Biochemist: The target is a polymerase nucleotidyl transferase domain-containing protein from Bacillales.

Target sequence: MEPEHIDFFIFGSYLYSVNPNDVDLIVIYDSHIYNGTNIFYECFKLINLIEETLGLPVDVTYLSIDEEIETQFVKIVEAKSINDIFNIGINHCK

Starting nanobody: QVQLVESGGGLVQAGGSLRLSCAASGFTVSNYLMAWFRRAPGKEREFVAAITRRSGRTYYTDSVKGRFTISRDHAKNTVSLQMNSLRPEDTAVYYCARFPGPEDAKLGILPIYWGQGTRVTVSA

Predicted starting complex, target first:
Amino acid sequence: MEPEHIDFFIFGSYLYSVNPNDVDLIVIYDSHIYNGTNIFYECFKLINLIEETLGLPVDVTYLSIDEEIETQFVKIVEAKSINDIFNIGINHCK
Amino acid sequence: QVQLVESGGGLVQAGGSLRLSCAASGFTVSNYLMAWFRRAPGKEREFVAAITRRSGRTYYTDSVKGRFTISRDHAKNTVSLQMNSLRPEDTAVYYCARFPGPEDAKLGILPIYWGQGTRVTVSA
């Protein structure tokens, strides 16, 4: 079984508003493992679970690990790992 | 076909203002997380500002808060960066960026899409 190389982070109004209208989700993936692959379908089940659990639409942004290193976007938007938020072990999309 | 074309750069004295514009074609700007980055001479590209697609929430790096404003115009399909109280350290090439979303991921198109950049020089 291959180790998972996809990380999930939430940012935006869900973390900081009492009445959020949506969930802003960042998917960080290893492009050396997922080259040419539709990462959308690798994460589809988990993203649907998040929508069902929270009852809110999810806006997803995808970044490779290299793009996250370059942009530092997770740090800048003060995103939080979904595992830290929900305590549900969402480190695997399959 | 996705294209991002930045404009509005130039030479300005410290304390001045510039407005950068990013014209998008091949997609609707309000459907994507859009951002501005900059690269100063001898430095790596750094984040400046972003605007989220659904809520339109904005984010800024600390050094530009209160001076720069990111906005979008649905009618013109543009993203803008209003830069006030400019300082010499704001000198850089400024890039417009579109972060990938579900439609890109579904089609296998995943990289951040970058414009060619517009140069801003702030003289003392």
């Amino acid at each position: 079984m291959e180790p998972e190389h996809i990380d999930f982070f939430i940012f935006g109004s869900y973390l900081y508003s009492v009445n959020p209208n949506d969930v802003d989700l960042i998917v960080i993936y290893d492009s050396h493992i997922y080259n040419g692959t539709n990462i959308f379908y690798e994460c589809f089940k988990l993203i649907n679970l998040i929508e069902e659990t929270l009852g809110l639409p999810v806006d997803v942004t995808y970044l490779s690990i290299d793009e996250e290193i370059e942009t530092q976007f997770v740090k800048i938007v003060e995103a939080k790992s979904i595992n830290d938020i929900f305590n549900i072990g969402i480190n695997h999309c399959k | 076909q996705v294209q991002l074309v930045e404009s509005g750069g130039g030479l300005v004295q410290a304390g001045g203002s510039l407005r950068l514009s990013c014209a998008a074609s091949g997609f609707t700007v309000s459907n994507y997380l859009m951002a501005w980055f900059r690269r100063a001479p001898g430095k790596e590209r750094e984040f400046v500002a972003a605007i989220t697609r659904r809520s339109g929430r904005t984010y800024y790096t600390d050094s530009v808060k209160g001076r720069f404003t990111i906005s979008r115009d649905h009618a013109k399909n543009t993203v803008s960066l209003q830069m006030n109280s400019l300082r010499p350290e704001d000198t850089a090439v400024y890039y417009c960026a579109r972060f990938p979303g579900p439609e890109d991921a579904k089609l296998g198109i995943l990289p951040i899409y970058w414009g060619q950049g517009t140069r801003v020089t702030v003289s003392a």

Structural biologist: Every structure and binding outcome here is computed, not measured.

Biochemist: Numbering each chain sequentially, the first nanobody design is p.Leu33Ser/p.Arg53Phe/p.Gly101Glu/p.Lys106Asn. What happens?

Structural biologist: Leu33 rests on target Phe73, Arg53 forms a salt bridge with target Asp59, Lys106 lies against target Phe40, and Gly101 makes little contact. The design is far less likely to bind than the start, by the model. It has no reliable pose, so new contacts and individual effects are unknown.

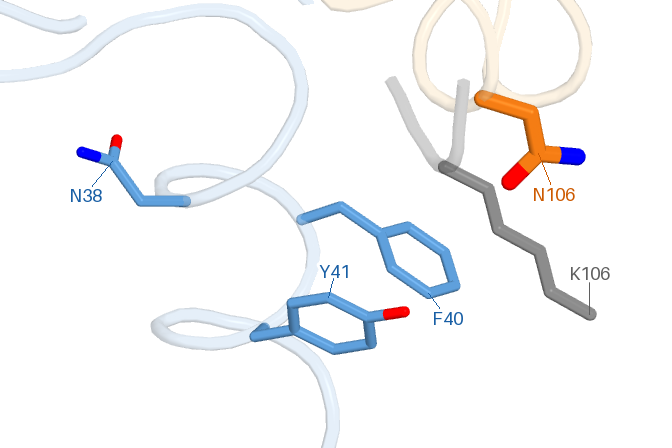
The p.Lys106Asn site is shown near target Phe40 and Tyr41, with the old side chain gray, the new one orange and target residues blue. The close-ups each come from a single predicted structure, whose polar contacts are dashed; the discussion ignores those that don't recur across predictions.

Biochemist: Back on the starting sequence, what about p.Phe99Ile/p.Ile112Arg in CDR3?

Structural biologist: Phe99 sits against target Thr61, Leu63 and Phe73, and Ile112 against target Leu63 and Glu67. The pair underperforms badly in silico, with no dependable pose. A smaller side chain and a new charge may suit this largely nonpolar patch poorly.

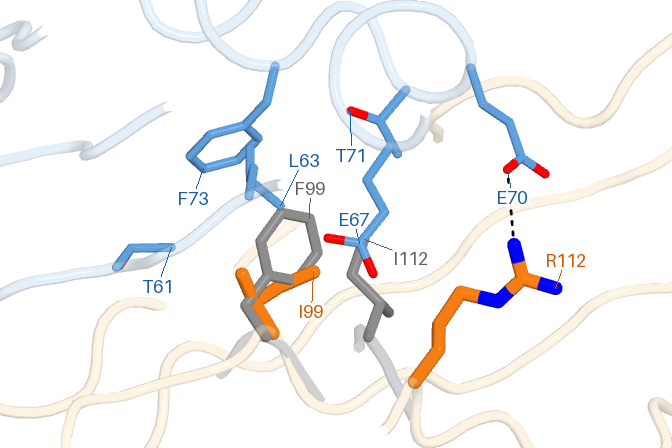
The p.Phe99Ile/p.Ile112Arg sites appear with target Leu63, Glu67 and Phe73.

Biochemist: And p.Ala50Phe/p.Arg53Lys/p.Phe99Arg/p.Pro111Lys?

Structural biologist: Ala50 and Pro111 only graze target Phe73 and Glu67, respectively, while Arg53 and Phe99 make the contacts just described. The model rates this less likely to bind than the start and cannot place it confidently. Putting a charge where the Phe99 ring sits is one plausible cost.

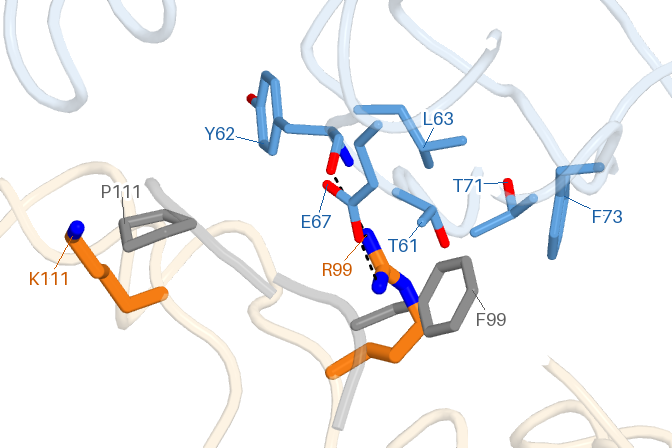
Target Leu63, Glu67 and Phe73 are drawn around p.Phe99Arg/p.Pro111Lys.

Biochemist: How does p.Tyr59Ser/p.Phe99Ile/p.Leu110Phe fare?

Structural biologist: Besides Phe99, this changes Tyr59, which covers target Phe11 and Val77, and Leu110, which meets target Tyr29 and Ile39. In silico it greatly underperforms the start. The pose is uncertain, but losing two aromatic contacts could contribute.

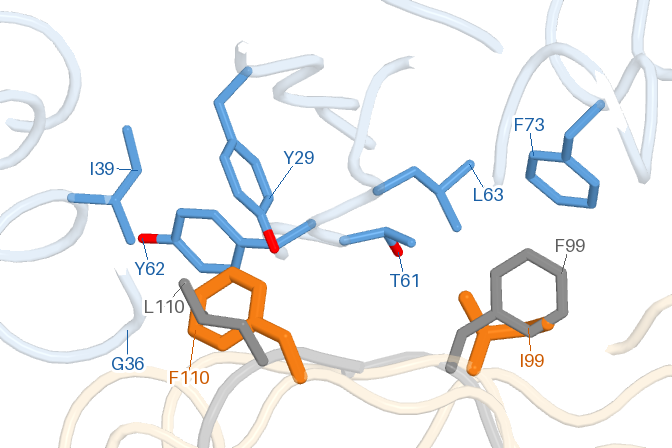
The p.Phe99Ile/p.Leu110Phe sites appear with target Tyr29, Ile39 and Phe73.

Biochemist: What does p.Arg53Tyr/p.Ala105Gln do?

Structural biologist: Arg53 pairs with target Asp59, and Ala105 nestles against target Phe40 and Tyr62. Binding is less likely than for the start, by the model, and no clear pose emerges. Tyrosine cannot keep the salt bridge, and glutamine may crowd the target's rings.

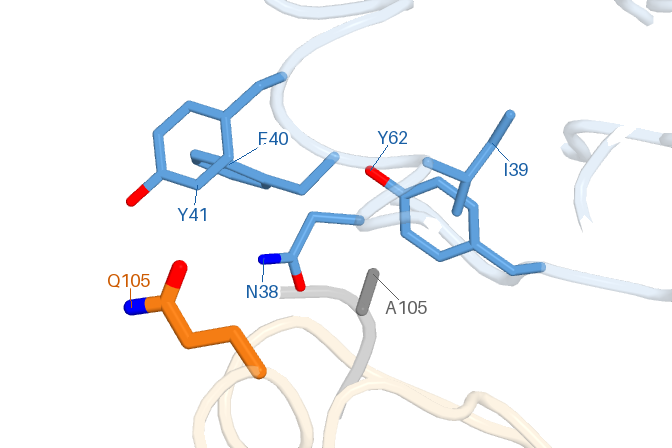
Laid onto the earlier pose, p.Ala105Gln is shown near target Phe40 and Tyr62.

Biochemist: And p.Gly108His/p.Ile112Arg?

Structural biologist: Gly108 has no stable contact, whereas Ile112 adds a backbone hydrogen bond to target Glu67 to its packing. The design underperforms the start by a wide margin in silico, without a settled pose. Both designs with Arg112 fare badly, which casts suspicion on it, though neither isolates it.

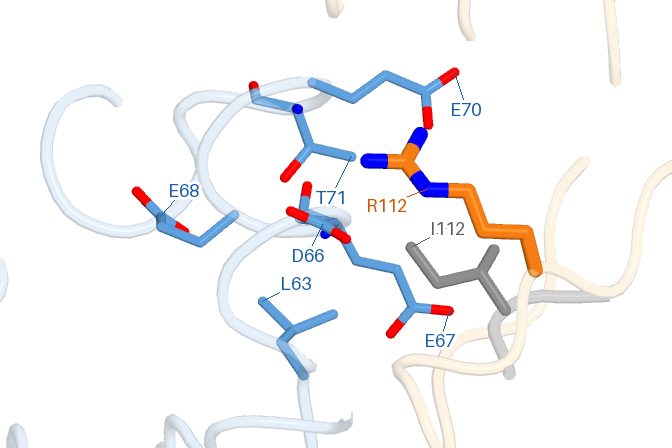
Laid onto the earlier pose, p.Ile112Arg is shown near target Leu63 and Glu67.

Biochemist: What about p.Arg53Tyr/p.Arg57Leu/p.Tyr59Leu/p.Ala105Ile?

Structural biologist: In order, the old residues touch target Asp59, Gly12 and Ser13, Phe11 and Val77, and Phe40 and Tyr62. By the model, this is far less likely to bind than the start, which remains the best design so far. With no trustworthy pose, the cause is unresolved.

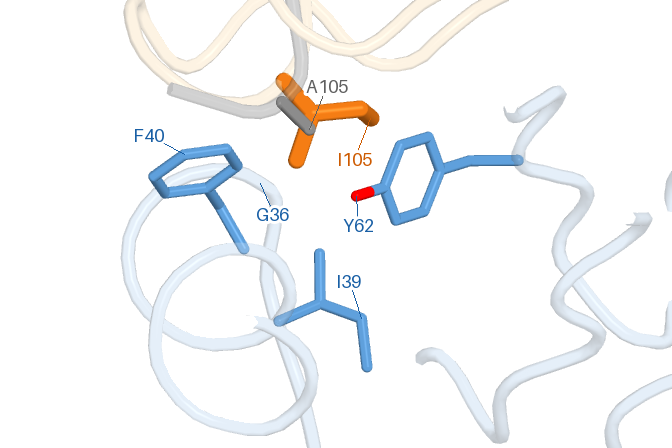
Target Ile39, Phe40 and Tyr62 are drawn around p.Ala105Ile.

Biochemist: How does p.Pro100Gly/p.Glu103Tyr fare?

Structural biologist: Pro100 shares a backbone-to-backbone hydrogen bond with target Tyr62, and Glu103 has no stable contact. This design greatly outperforms the start in silico, and both mutations carry forward. Gly100 keeps the hydrogen bond, and Tyr103 lies against target Phe40. Binder Arg54 and Ile109 gain backbone hydrogen bonds to target Asp59 and Gly36, respectively, while binder Ala105 loses its packing and Pro102 leaves target Tyr62. Glycine may let the loop resettle as tyrosine supplies an aromatic partner, but their shares cannot be separated.

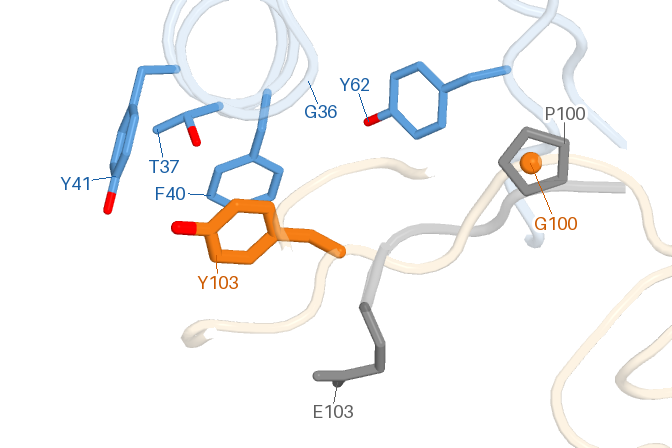
The p.Pro100Gly/p.Glu103Tyr sites appear with target Phe40 and Tyr62.

Biochemist: From there, what does p.Arg53Glu/p.Leu110Pro do?

Structural biologist: Arg53 still pairs with target Asp59, but Leu110 now lacks a steady partner. The model finds this far less likely to bind than the best design so far and gives no firm pose. Charge repulsion or a constrained loop might matter in this particular sequence.

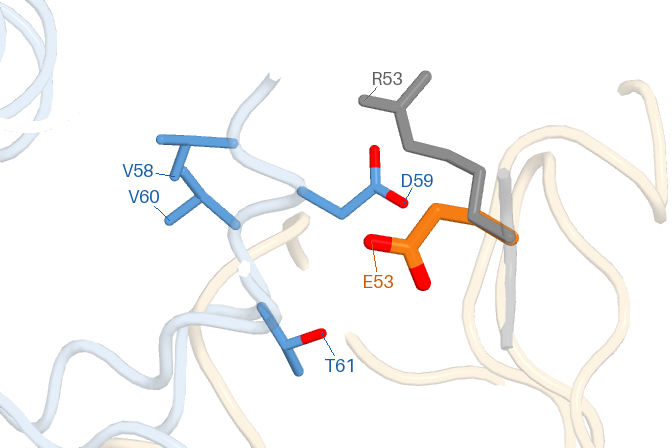
Laid onto the earlier pose, p.Arg53Glu is shown near target Asp59 and Thr61.

Biochemist: And p.Arg54Tyr/p.Tyr103Val?

Structural biologist: Arg54 lies along target Pro57 and Asp59, and Tyr103 on target Phe40. The design underperforms the best design so far in silico. Tyr54 keeps the backbone hydrogen bond to target Asp59 but loses the packing, and Val103 scarcely reaches target Phe40. Either loss could explain the drop.

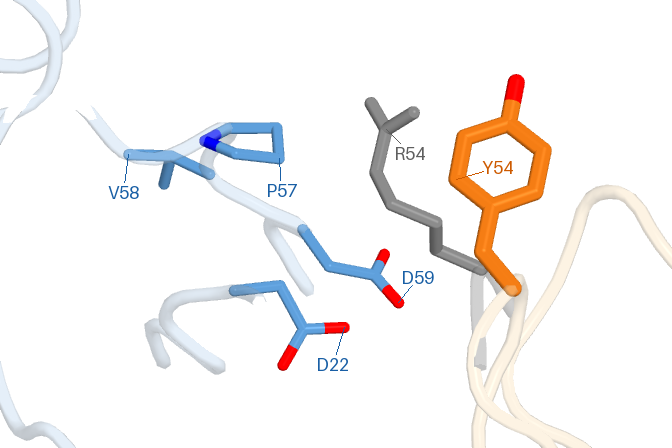
Target Pro57 and Asp59 are drawn around p.Arg54Tyr.

Biochemist: What about p.Ala50Arg/p.Arg57Lys/p.Gly100Asp?

Structural biologist: Ala50 brushes target Phe73, Gly100 bonds to target Tyr62, and Arg57 now hydrogen-bonds to target Ser13 and forms salt bridges with target Asp22 and Asp24. Binding becomes far less likely, by the model, so the mutations are dropped. No pose is reliable, but two small residues become larger and charged, perhaps where there is little room.

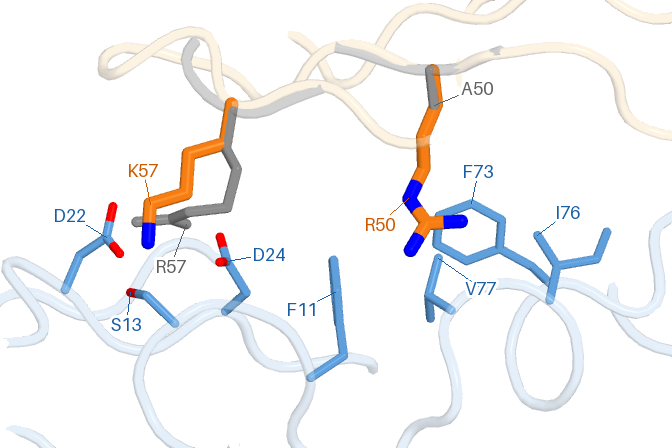
Laid onto the earlier pose, p.Ala50Arg/p.Arg57Lys is shown near target Asp22, Asp24 and Phe73.

Biochemist: And p.Ser55Val/p.Tyr59Arg/p.Gly100Ala?

Structural biologist: Ser55 grazes target Asp22, Tyr59 covers target Phe11 and Val77, and Gly100 holds target Tyr62. In silico, this heavily underperforms the best design so far. Val55 remains peripheral. Arg59 keeps target Val77 and gains a salt bridge with target Glu78, but loses Phe11. The backbone hydrogen bonds from binder positions 100 and 54 also vanish, and these losses probably outweigh the new charge pair.

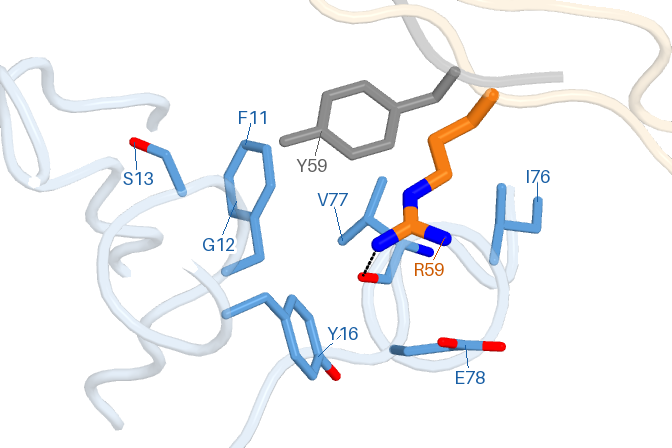
The p.Tyr59Arg site appears with target Phe11, Val77 and Glu78.

Biochemist: How does p.Leu33Phe/p.Thr52Phe/p.Tyr103Phe/p.Ile109Tyr fare?

Structural biologist: The first three old residues touch target Phe73, Phe11 and Phe40, respectively, and Ile109 meets target Gly36, Ile39 and Tyr62. The model makes this far less likely to bind than the best design so far, with no convincing pose. Three bulkier side chains may overfill sites that are already occupied.

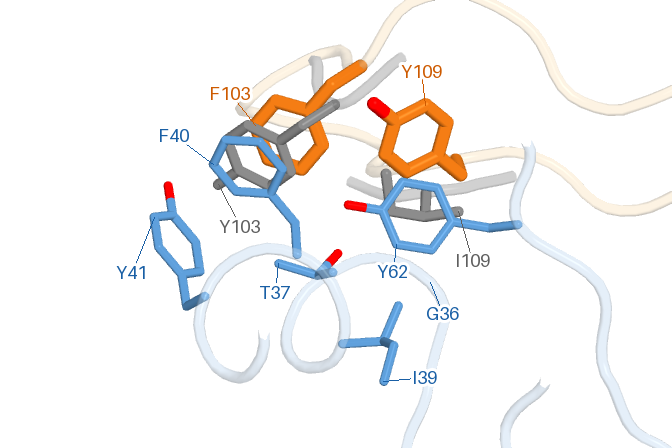
Target Ile39, Phe40 and Tyr62 are drawn around p.Tyr103Phe/p.Ile109Tyr.

Biochemist: What does p.Arg57Ser/p.Gly100Pro/p.Lys106Gly/p.Ile109Gly do?

Structural biologist: Arg57 engages target Ser13, Asp22 and Asp24, Gly100 and Ile109 bond to the target backbone, and Lys106 now has no steady contact. The design underperforms severely in silico and is set aside. Ser57 disengages, Pro100 touches target Tyr62 without the hydrogen bond, and binder Tyr103 leaves target Phe40. Gains, including a Gly109 backbone bond to target Tyr29, apparently fail to compensate. Restoring proline may undo the loop's fit.

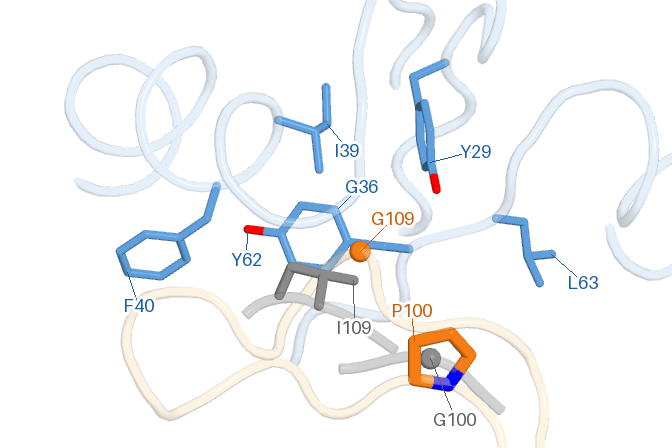
The p.Gly100Pro/p.Ile109Gly sites appear with target Tyr29, Gly36 and Tyr62.

Biochemist: And p.Arg53Glu/p.Ile109Gly/p.Leu110Pro/p.Pro111Glu?

Structural biologist: Arg53 pairs with target Asp59, and Ile109 meets target Gly36, Ile39 and Tyr62. Leu110 has no steady partner, and Pro111 skims target Glu67. This outperforms the best design so far in silico, and all four mutations carry forward. Pro110 now sits among target Tyr29, Ile39, Phe40 and Tyr62, while Gly109 and Glu111 make only glancing contact. Binder Tyr103 adds target Thr37, and binder Trp114 loses target Thr71.

Glu53 lies near the like charges of target Asp24 and Asp59, which hardly explains a gain. Because p.Arg53Glu/p.Leu110Pro alone fares badly, the changes at 109 and 111 make the difference, perhaps by letting proline settle into the hydrophobic cluster.

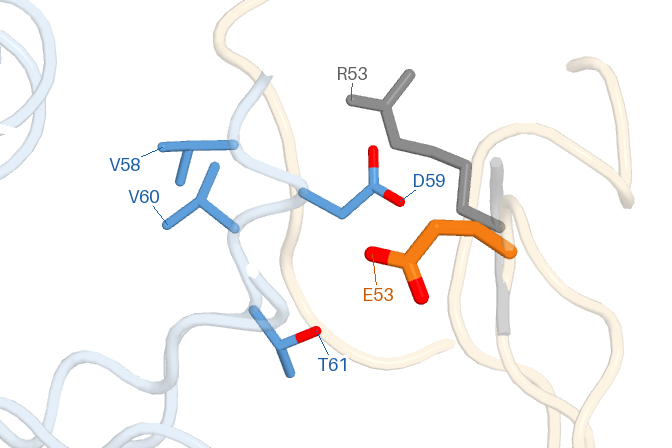
Target Asp59 and Thr61 are drawn around p.Arg53Glu.

Biochemist: What about p.Arg57Ser/p.Lys106Gly/p.Leu107Glu?

Structural biologist: Arg57 now only rests on target Gly12, and the other two have no stable contacts. By the model, this is more likely to bind than the best design so far, and it is kept. None of the new residues holds the target steadily, although binder Phe47 gains contact with target Phe73, and binder Pro102 with target Val60. The mutated residues' own contacts do not explain the improvement.

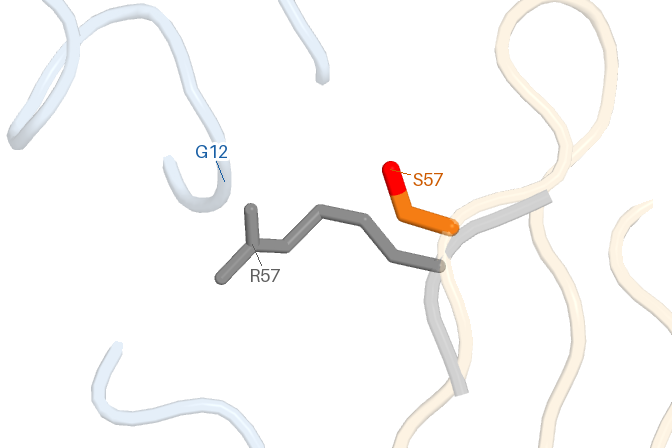
The p.Arg57Ser site appears with target Gly12.

Biochemist: Which design is best overall?

Structural biologist: That last one, which has a confidently predicted interface and far outperforms the start in silico.

Final nanobody: QVQLVESGGGLVQAGGSLRLSCAASGFTVSNYLMAWFRRAPGKEREFVAAITERSGSTYYTDSVKGRFTISRDHAKNTVSLQMNSLRPEDTAVYYCARFGGPYDAGEGGPEIYWGQGTRVTVSA

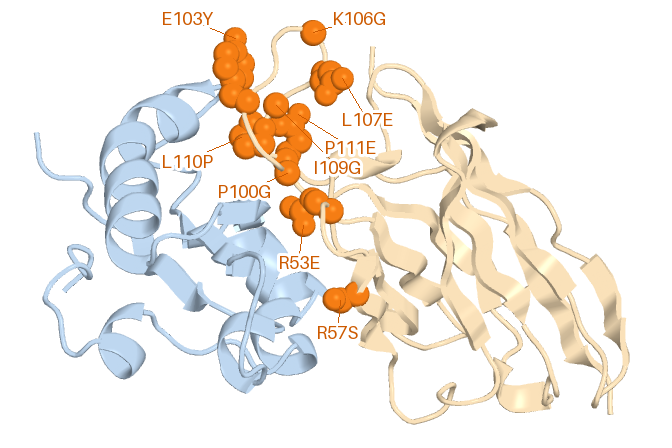
The whole final complex shows the target in pale blue and the binder in pale orange, with side chains that differ from the start as orange spheres.

Biochemist: So what does this target want from a binder?

Structural biologist: The predictions favor nonpolar cover for the target surface around Leu63, Thr71, Phe73 and Ile76, supplied by binder Leu33, Phe99 and Ile112 and the framework aromatics Phe37, Phe47 and Trp114. Binder Thr52 and Tyr59 cover target Phe11, while binder Arg45 and Arg54 form salt bridges with target Glu70 and Asp59, respectively.

In CDR3, they favor glycine at 100, bonded to the backbone of target Tyr62, together with tyrosine at 103 against target Phe40. Proline at 110 suits the neighboring hydrophobic cluster when accompanied by Gly109 and Glu111.

They disfavor designs that replace Tyr59, Phe99 or Gly100, put arginine at 112, or add bulk at 50 or 52. All these mutations come in groups, so each preference is an inference that may depend on the surrounding sequence.